# Side-chain changes in a minibinder for a bacterial general stress protein

The target is a bacterial general stress protein containing an FMN-binding split barrel domain.

Target sequence: MSSEIIEKSSALVTRSFTGVLGTVDENGVPQLKAMIKTSATGLKEFWFCSNTSSRRVVHIQRNPNASLYFYDEKTFEGLMLTGKAEVSYDDAKRKEFWNDGMKIYYPLGCTDPDFALIKFTAVRGNYYHGLKNTDFDI

Starting minibinder, 64 residues: EKFEDFSDPEELLYRLRLLGDAYKELFKDKKLSNEQFAKNLESYAKENGISDDEVKAFFEFYFG

The site spans three neighboring patches. Binder helix 1 lies against target F17 and T38 and reaches N99, while helix 2 meets target W98, N99 and D100. Helix 3 covers target G101, M102, I104 and Y105, then extends to the strands carrying T18, K33, I36 and C49 through N51.

All structures and binding effects described here are predicted by computation, not measured in a laboratory. Each mutant is compared with the parent sequence, meaning the best design at that point.

## Mutant 1: F59V

The F59V variant is dropped, as it is predicted to bind the target far worse. Binder F59, in helix 3, rests against target G101, M102, I104 and Y105. With valine there, the binder cannot be placed reliably on the target. A short, branched side chain probably cannot fill the space that the ring occupies.

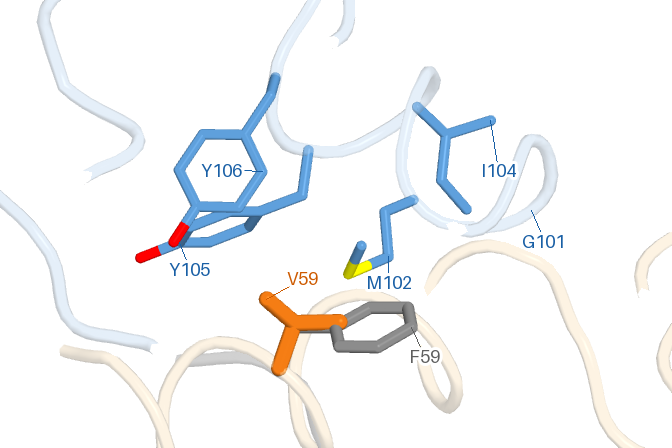
F59V beside target G101, M102, I104, Y105 and Y106, with the old side chain gray, the new one orange and target residues blue. Throughout, dashed lines are the polar contacts of just the one model drawn; the discussion ignores those that don't recur across predictions.

## Mutant 2: F61Y and Y62F

Against the parent sequence, the F61Y/Y62F variant roughly ties on predicted affinity. In helix 3, residue 61 hydrogen-bonds to target K33 through its backbone, whichever ring it carries. Residue 62 still touches target T18 and I36 without its hydroxyl, suggesting that the ring supplies this contact. Neither mutation is kept.

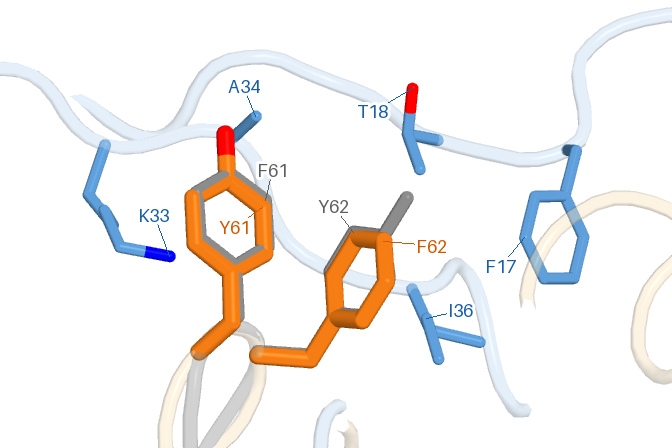
F61Y and Y62F with target F17, T18, K33, A34 and I36.

## Mutant 3: A38G

The A38G mutation outperforms the parent sequence by a large predicted margin. In helix 2, alanine presses against target D100, whereas glycine only grazes D100 and G101. Binder N34 gains a backbone-to-backbone hydrogen bond with target D100, and binder Y23 now reaches target I36.

Glycine usually destabilizes a helix, but here removing the methyl group appears to let the two backbones fit together more closely. This mutant becomes the parent sequence.

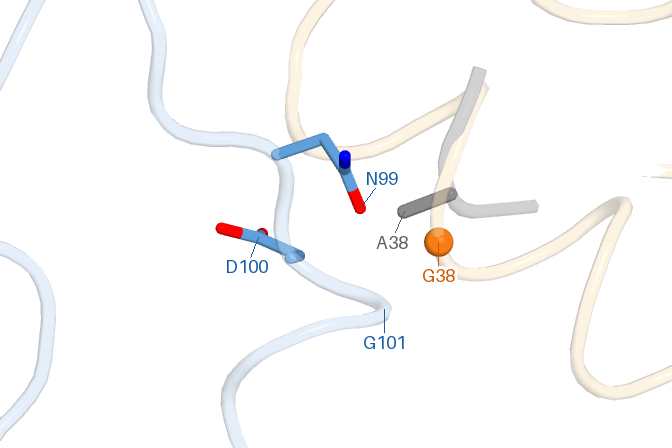
A38G beside target N99, D100 and G101.

## Mutant 4: E60L and F63S

The E60L/F63S variant is set aside, with weaker predicted binding. In helix 3, L60 still touches target Y105 but cannot make glutamate's hydrogen bond to it. Binder S63 keeps the backbone bond to target N51 and touches S50, but loses the bond to S50 and the ring's contacts with C49, M102, Y105 and Y106. Emptying this largely hydrophobic pocket is a plausible cost, although either mutation may contribute.

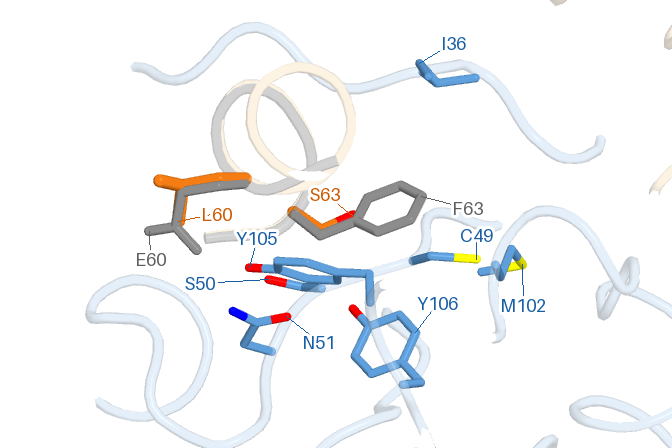
E60L and F63S with target I36, C49, S50, N51, M102, Y105 and Y106.

## Mutant 5: F37N and K56F

Against the parent sequence, the F37N/K56F variant loses heavily on predicted affinity. Binder F37, in helix 2, lies against target N99, while asparagine finds no lasting contact. In helix 3, F56 keeps lysine's contact with target I104 and adds Y105.

Other contacts shift too. Binder N34 trades its bonds to the backbone of target K95 and D100 for one to E96, and binder F59 leaves target I104. The added packing apparently cannot offset this disturbance.

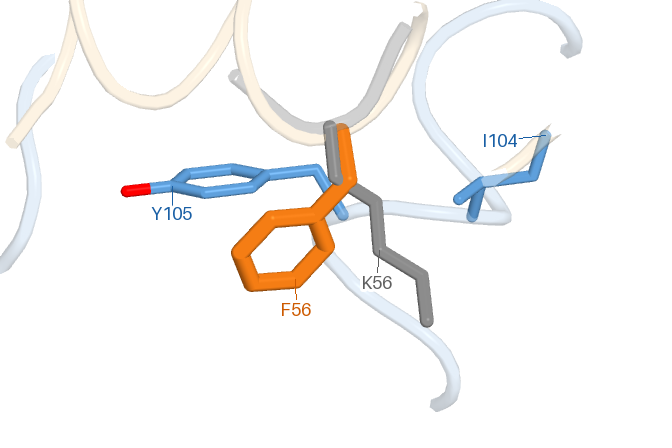
K56F beside target I104 and Y105.

## Mutant 6: Y23H and E60N

The pair Y23H/E60N is predicted to underperform the parent sequence severely. Binder Y23, in helix 1, touches target F17 and I36 and hydrogen-bonds to N99. Histidine retains only F17, probably because it is too short to bridge the patches. Binder N60 preserves both the packing and the hydrogen bond with target Y105, while binder F63 loses its backbone bond to target S50. The contacts point toward position 23, but the pair does not isolate it.

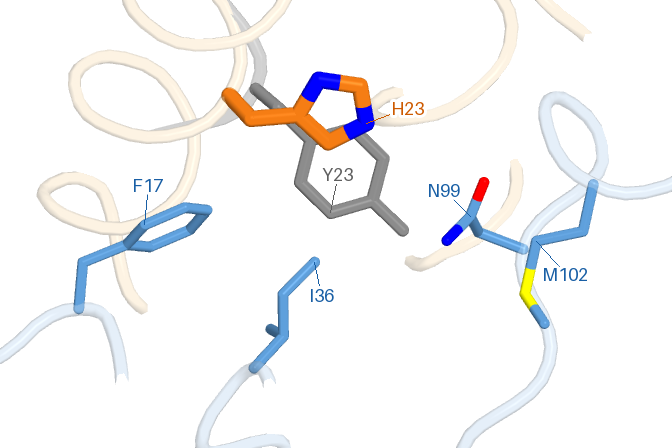
Y23H with target F17, I36, N99 and M102.

## Mutant 7: Y23F and N34D

The Y23F/N34D variant is dropped because it is expected to bind worse. Binder F23 keeps the contacts with target F17 and I36 but has no hydroxyl to offer N99. In helix 2, D34 loses asparagine's hydrogen bonds to the backbone of target K95 and W98, and brings a negative charge close to target D100. Both the missing donors and charge repulsion may contribute.

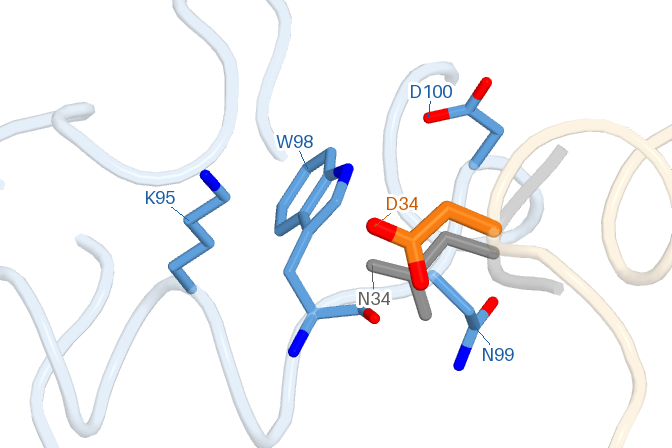
N34D among target K95, W98, N99 and D100.

## Mutant 8: F37Y and V55L

Against the parent sequence, the F37Y/V55L variant loses by a wide margin on computed affinity. Binder Y37 still lies against target N99, and L55 in helix 3 settles on target I104, which valine hardly reaches. Further contacts appear, including a backbone bond from binder E35 to target D100. The contacts do not explain the loss, and they show that a more extensive interface need not rank higher.

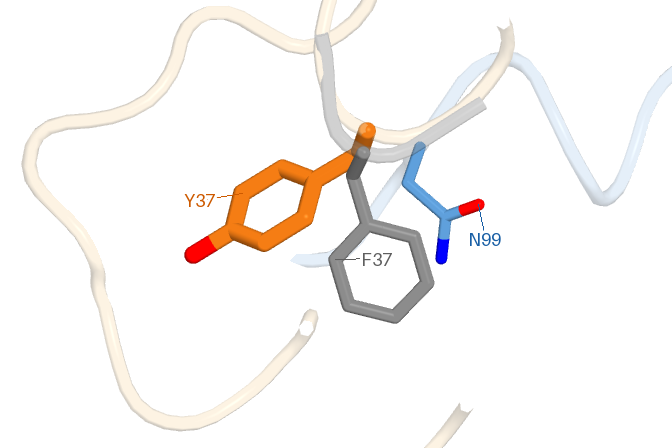
F37Y beside target N99.

## Mutant 9: D52W and K56V

Together, D52W and K56V underperform the parent sequence in the prediction. Both helix 3 positions still touch target I104, and V56 also reaches target Y105. The backbone of binder F63 exchanges its bond to target S50 for one to R56. These changes offer no clear cause, though valine's low helix propensity may play a part.

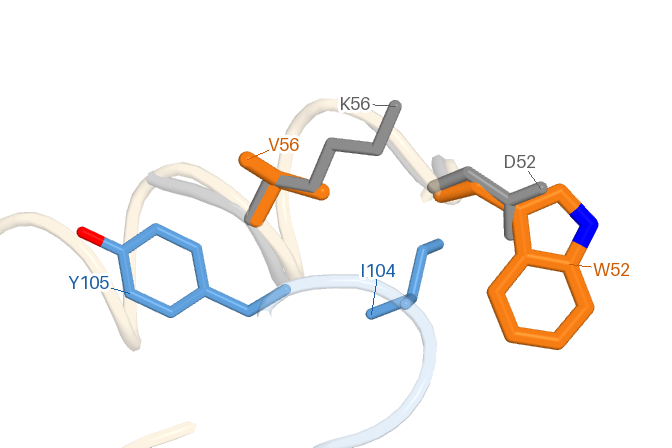
D52W and K56V with target I104 and Y105.

## Mutant 10: Y23D and F37H

The Y23D/F37H variant is discarded, as its modelled binding is weaker. Binder D23 touches target F17 but loses I36 and the hydrogen bond to N99, as histidine does in mutant 6. Binder H37 maintains contact with target N99, though with a smaller, more polar ring. The result again fits a need for tyrosine's reach at position 23, without excluding a cost at 37.

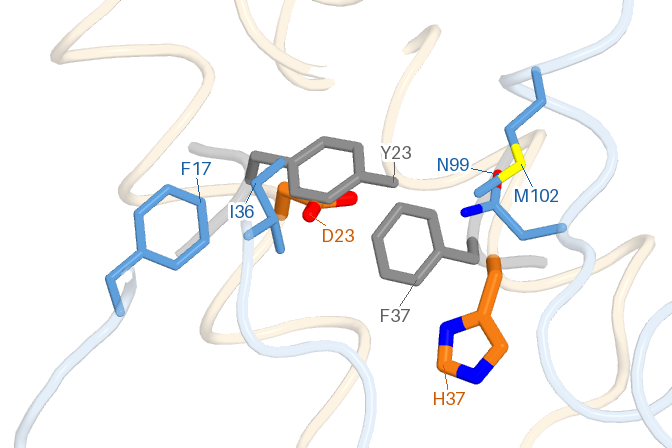
Y23D and F37H with target F17, I36, N99 and M102.

## Mutant 11: R15K and F61Y

Against the parent sequence, the R15K/F61Y variant wins on predicted affinity. Position 15, in helix 1, makes no persistent target contact with either side chain, and Y61 keeps the same backbone bond to target K33. The contacts leave the gain unexplained. F61Y also appears in the tie of mutant 2, but with a different partner and parent, so neither mutation can take sole credit. Both are carried forward.

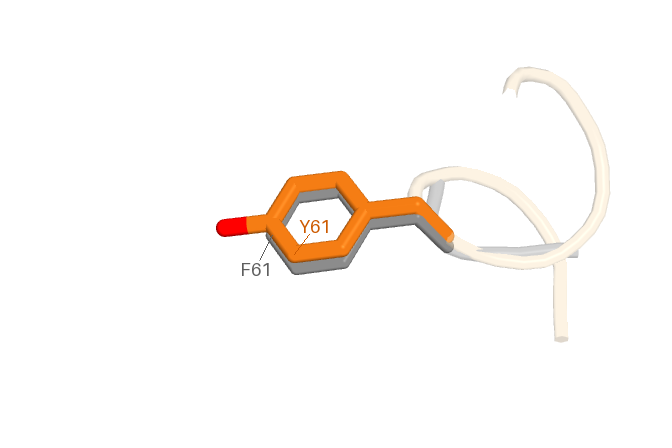
F61Y, with no target residue near enough to be drawn.

## Mutant 12: E1M and F27M

The pair E1M/F27M is predicted to outperform the parent sequence. Residue 1, at the binder's amino terminus, has no stable target contact before or after. In helix 1, M27 retains phenylalanine's contacts with target F17 and I36 and adds T38. Flexible methionine may follow this surface better than a rigid ring, although an indirect effect of E1M remains possible. Both mutations join the parent sequence.

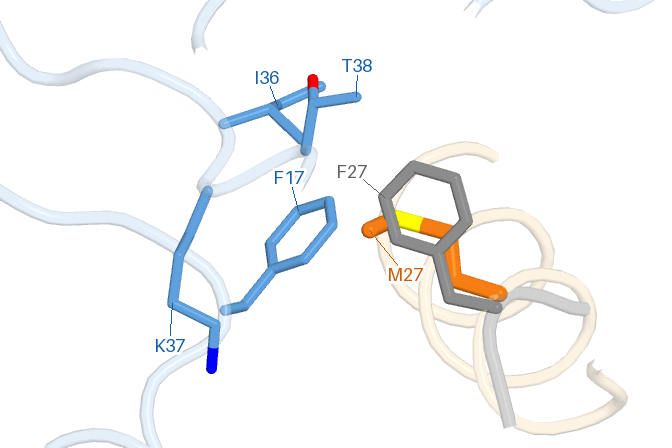
F27M against target F17, I36, K37 and T38.

## Mutant 13: E35Y and F37N

The E35Y/F37N variant is dropped for poorer predicted binding. In helix 2, residue 35 only brushes target D100 as either glutamate or tyrosine, and N37 nearly loses touch with target N99. Binder M27 also slips off target T38. As in mutant 5, a small amide seems a poor substitute for the phenyl ring, though F37N is again not tested alone.

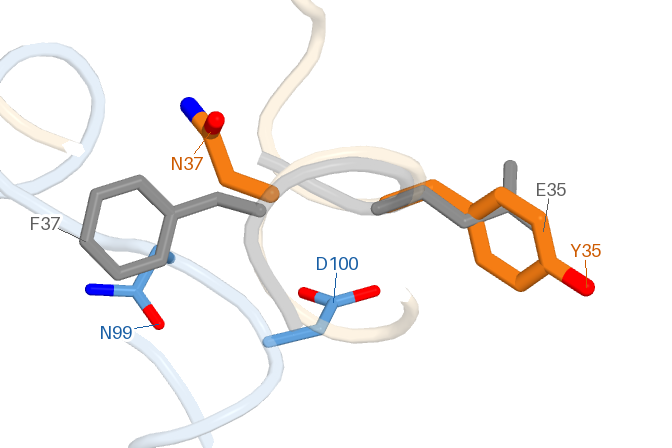
E35Y and F37N beside target N99 and D100.

## Mutant 14: E60I and Y62T

Against the parent sequence, the E60I/Y62T variant loses on modelled affinity. Binder I60 touches target Y105 without hydrogen-bonding to it. Binder Y62 spans target F17, T18 and I36 in this parent, while threonine reaches only I36, and binder M27 also loses F17. Thinner packing, the missing bond and two β-branched residues in helix 3 are all plausible costs.

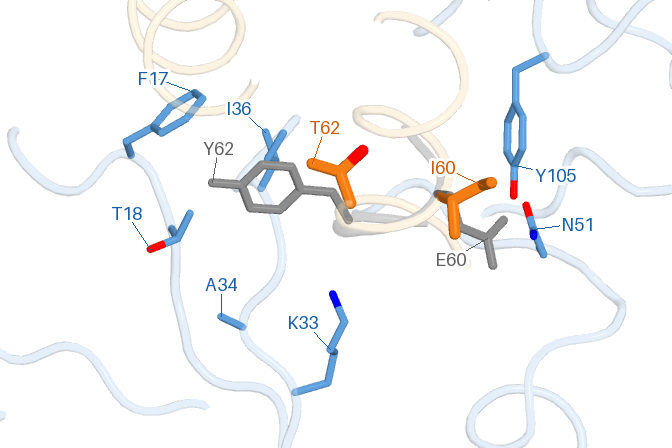
E60I and Y62T with target residues including F17, T18, I36 and Y105.

## Mutant 15: G38S and D52E

Together, G38S and D52E fall far below the parent sequence in the prediction. Binder E52 touches target I104 just as aspartate does. Binder S38 contacts target D100 and hydrogen-bonds to the backbone of G101, but binder N34 loses its bond to target K95. Since alanine also fares much worse than glycine here, even a small side chain at 38 probably crowds the target. A contribution from D52E cannot be excluded.

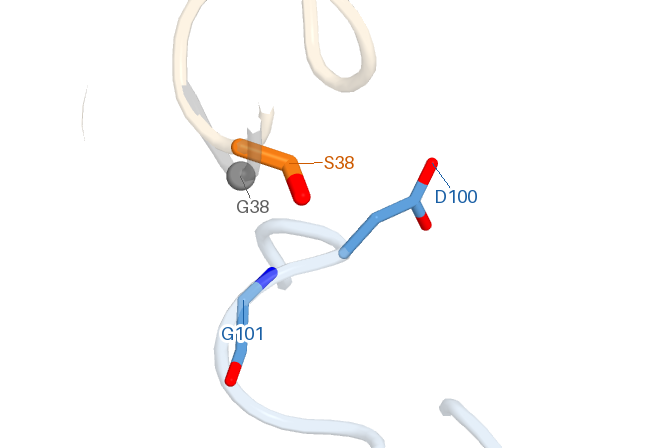
G38S beside target D100 and G101.

## Mutant 16: F37S and E60L

The F37S/E60L variant is not kept, since it is predicted to bind worse. Binder S37 still touches target N99, while L60 gives up the hydrogen bond to target Y105. Elsewhere, binder Y23 loses its bond to target N99, and binder M27 and F59 lose target T38 and I104, respectively. The pair appears to loosen the fit well beyond the mutated positions.

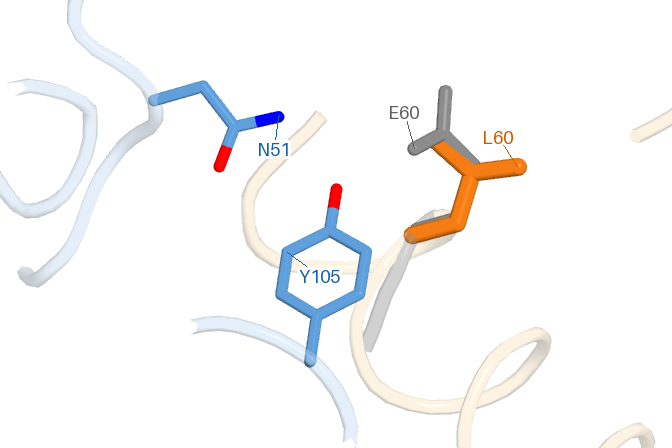
E60L with target N51 and Y105.

## Mutant 17: F37S and F59E

Against the parent sequence, the F37S/F59E variant loses greatly on predicted affinity. It removes both the ring on target N99 and the ring on target G101, M102, I104 and Y105, and no dependable bound structure emerges. Burying a carboxylate in the latter, largely nonpolar patch is probably costly, and mutant 1 shows that replacing F59 alone can be as disruptive. The parent sequence stands.

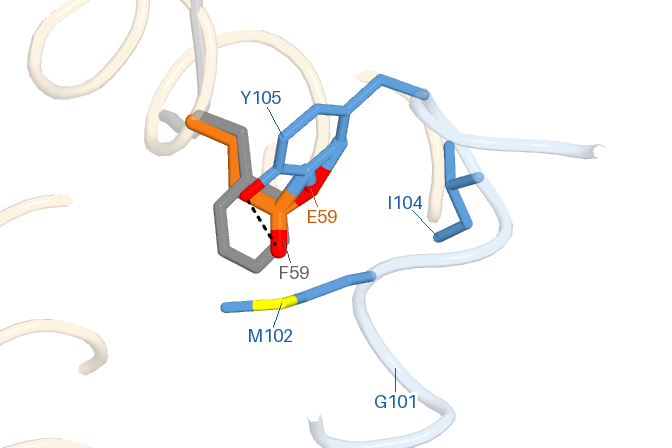
F59E beside target G101, M102, I104 and Y105.

## The best design

Mutant 12 is the best overall, carrying E1M, R15K, F27M, A38G and F61Y. It is predicted to bind far better than the starting design, and its interface is modelled with confidence.

Final sequence: MKFEDFSDPEELLYKLRLLGDAYKELMKDKKLSNEQFGKNLESYAKENGISDDEVKAFFEYYFG

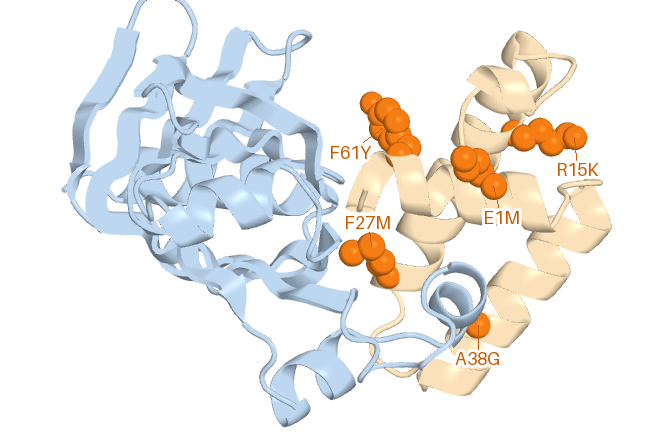
The final complex, with the target pale blue, the binder pale orange and side chains that differ from the start as orange spheres.

## What this target wants from a binder

Only A38G and F59V are tested alone, so the other preferences are inferred from pairs and their contacts.

In helix 1, the predictions favor tyrosine at 23, whose ring covers target F17 and I36 while its hydroxyl reaches N99. A flexible hydrophobic residue such as methionine suits position 27.

In helix 2, they favor glycine at 38, leaving room for target D100 and G101. Asparagine at 34 provides neutral hydrogen bonding to the target backbone, and phenylalanine at 37 covers target N99. Every mutant that replaces F37 ranks lower, even the one with tyrosine.

In helix 3, they favor phenylalanines at 59 and 63 around target M102 and Y105, an aromatic ring at 62, and a hydrogen-bonding partner for target Y105, such as glutamate, at 60.

The predictions argue against shrinking the interface rings, placing a charge at 59, bringing an acidic residue at 34 near target D100, or adding a side chain at 38. Hydrophobic replacements for binder D52 and K56 likewise appear only in mutants with weaker predicted binding.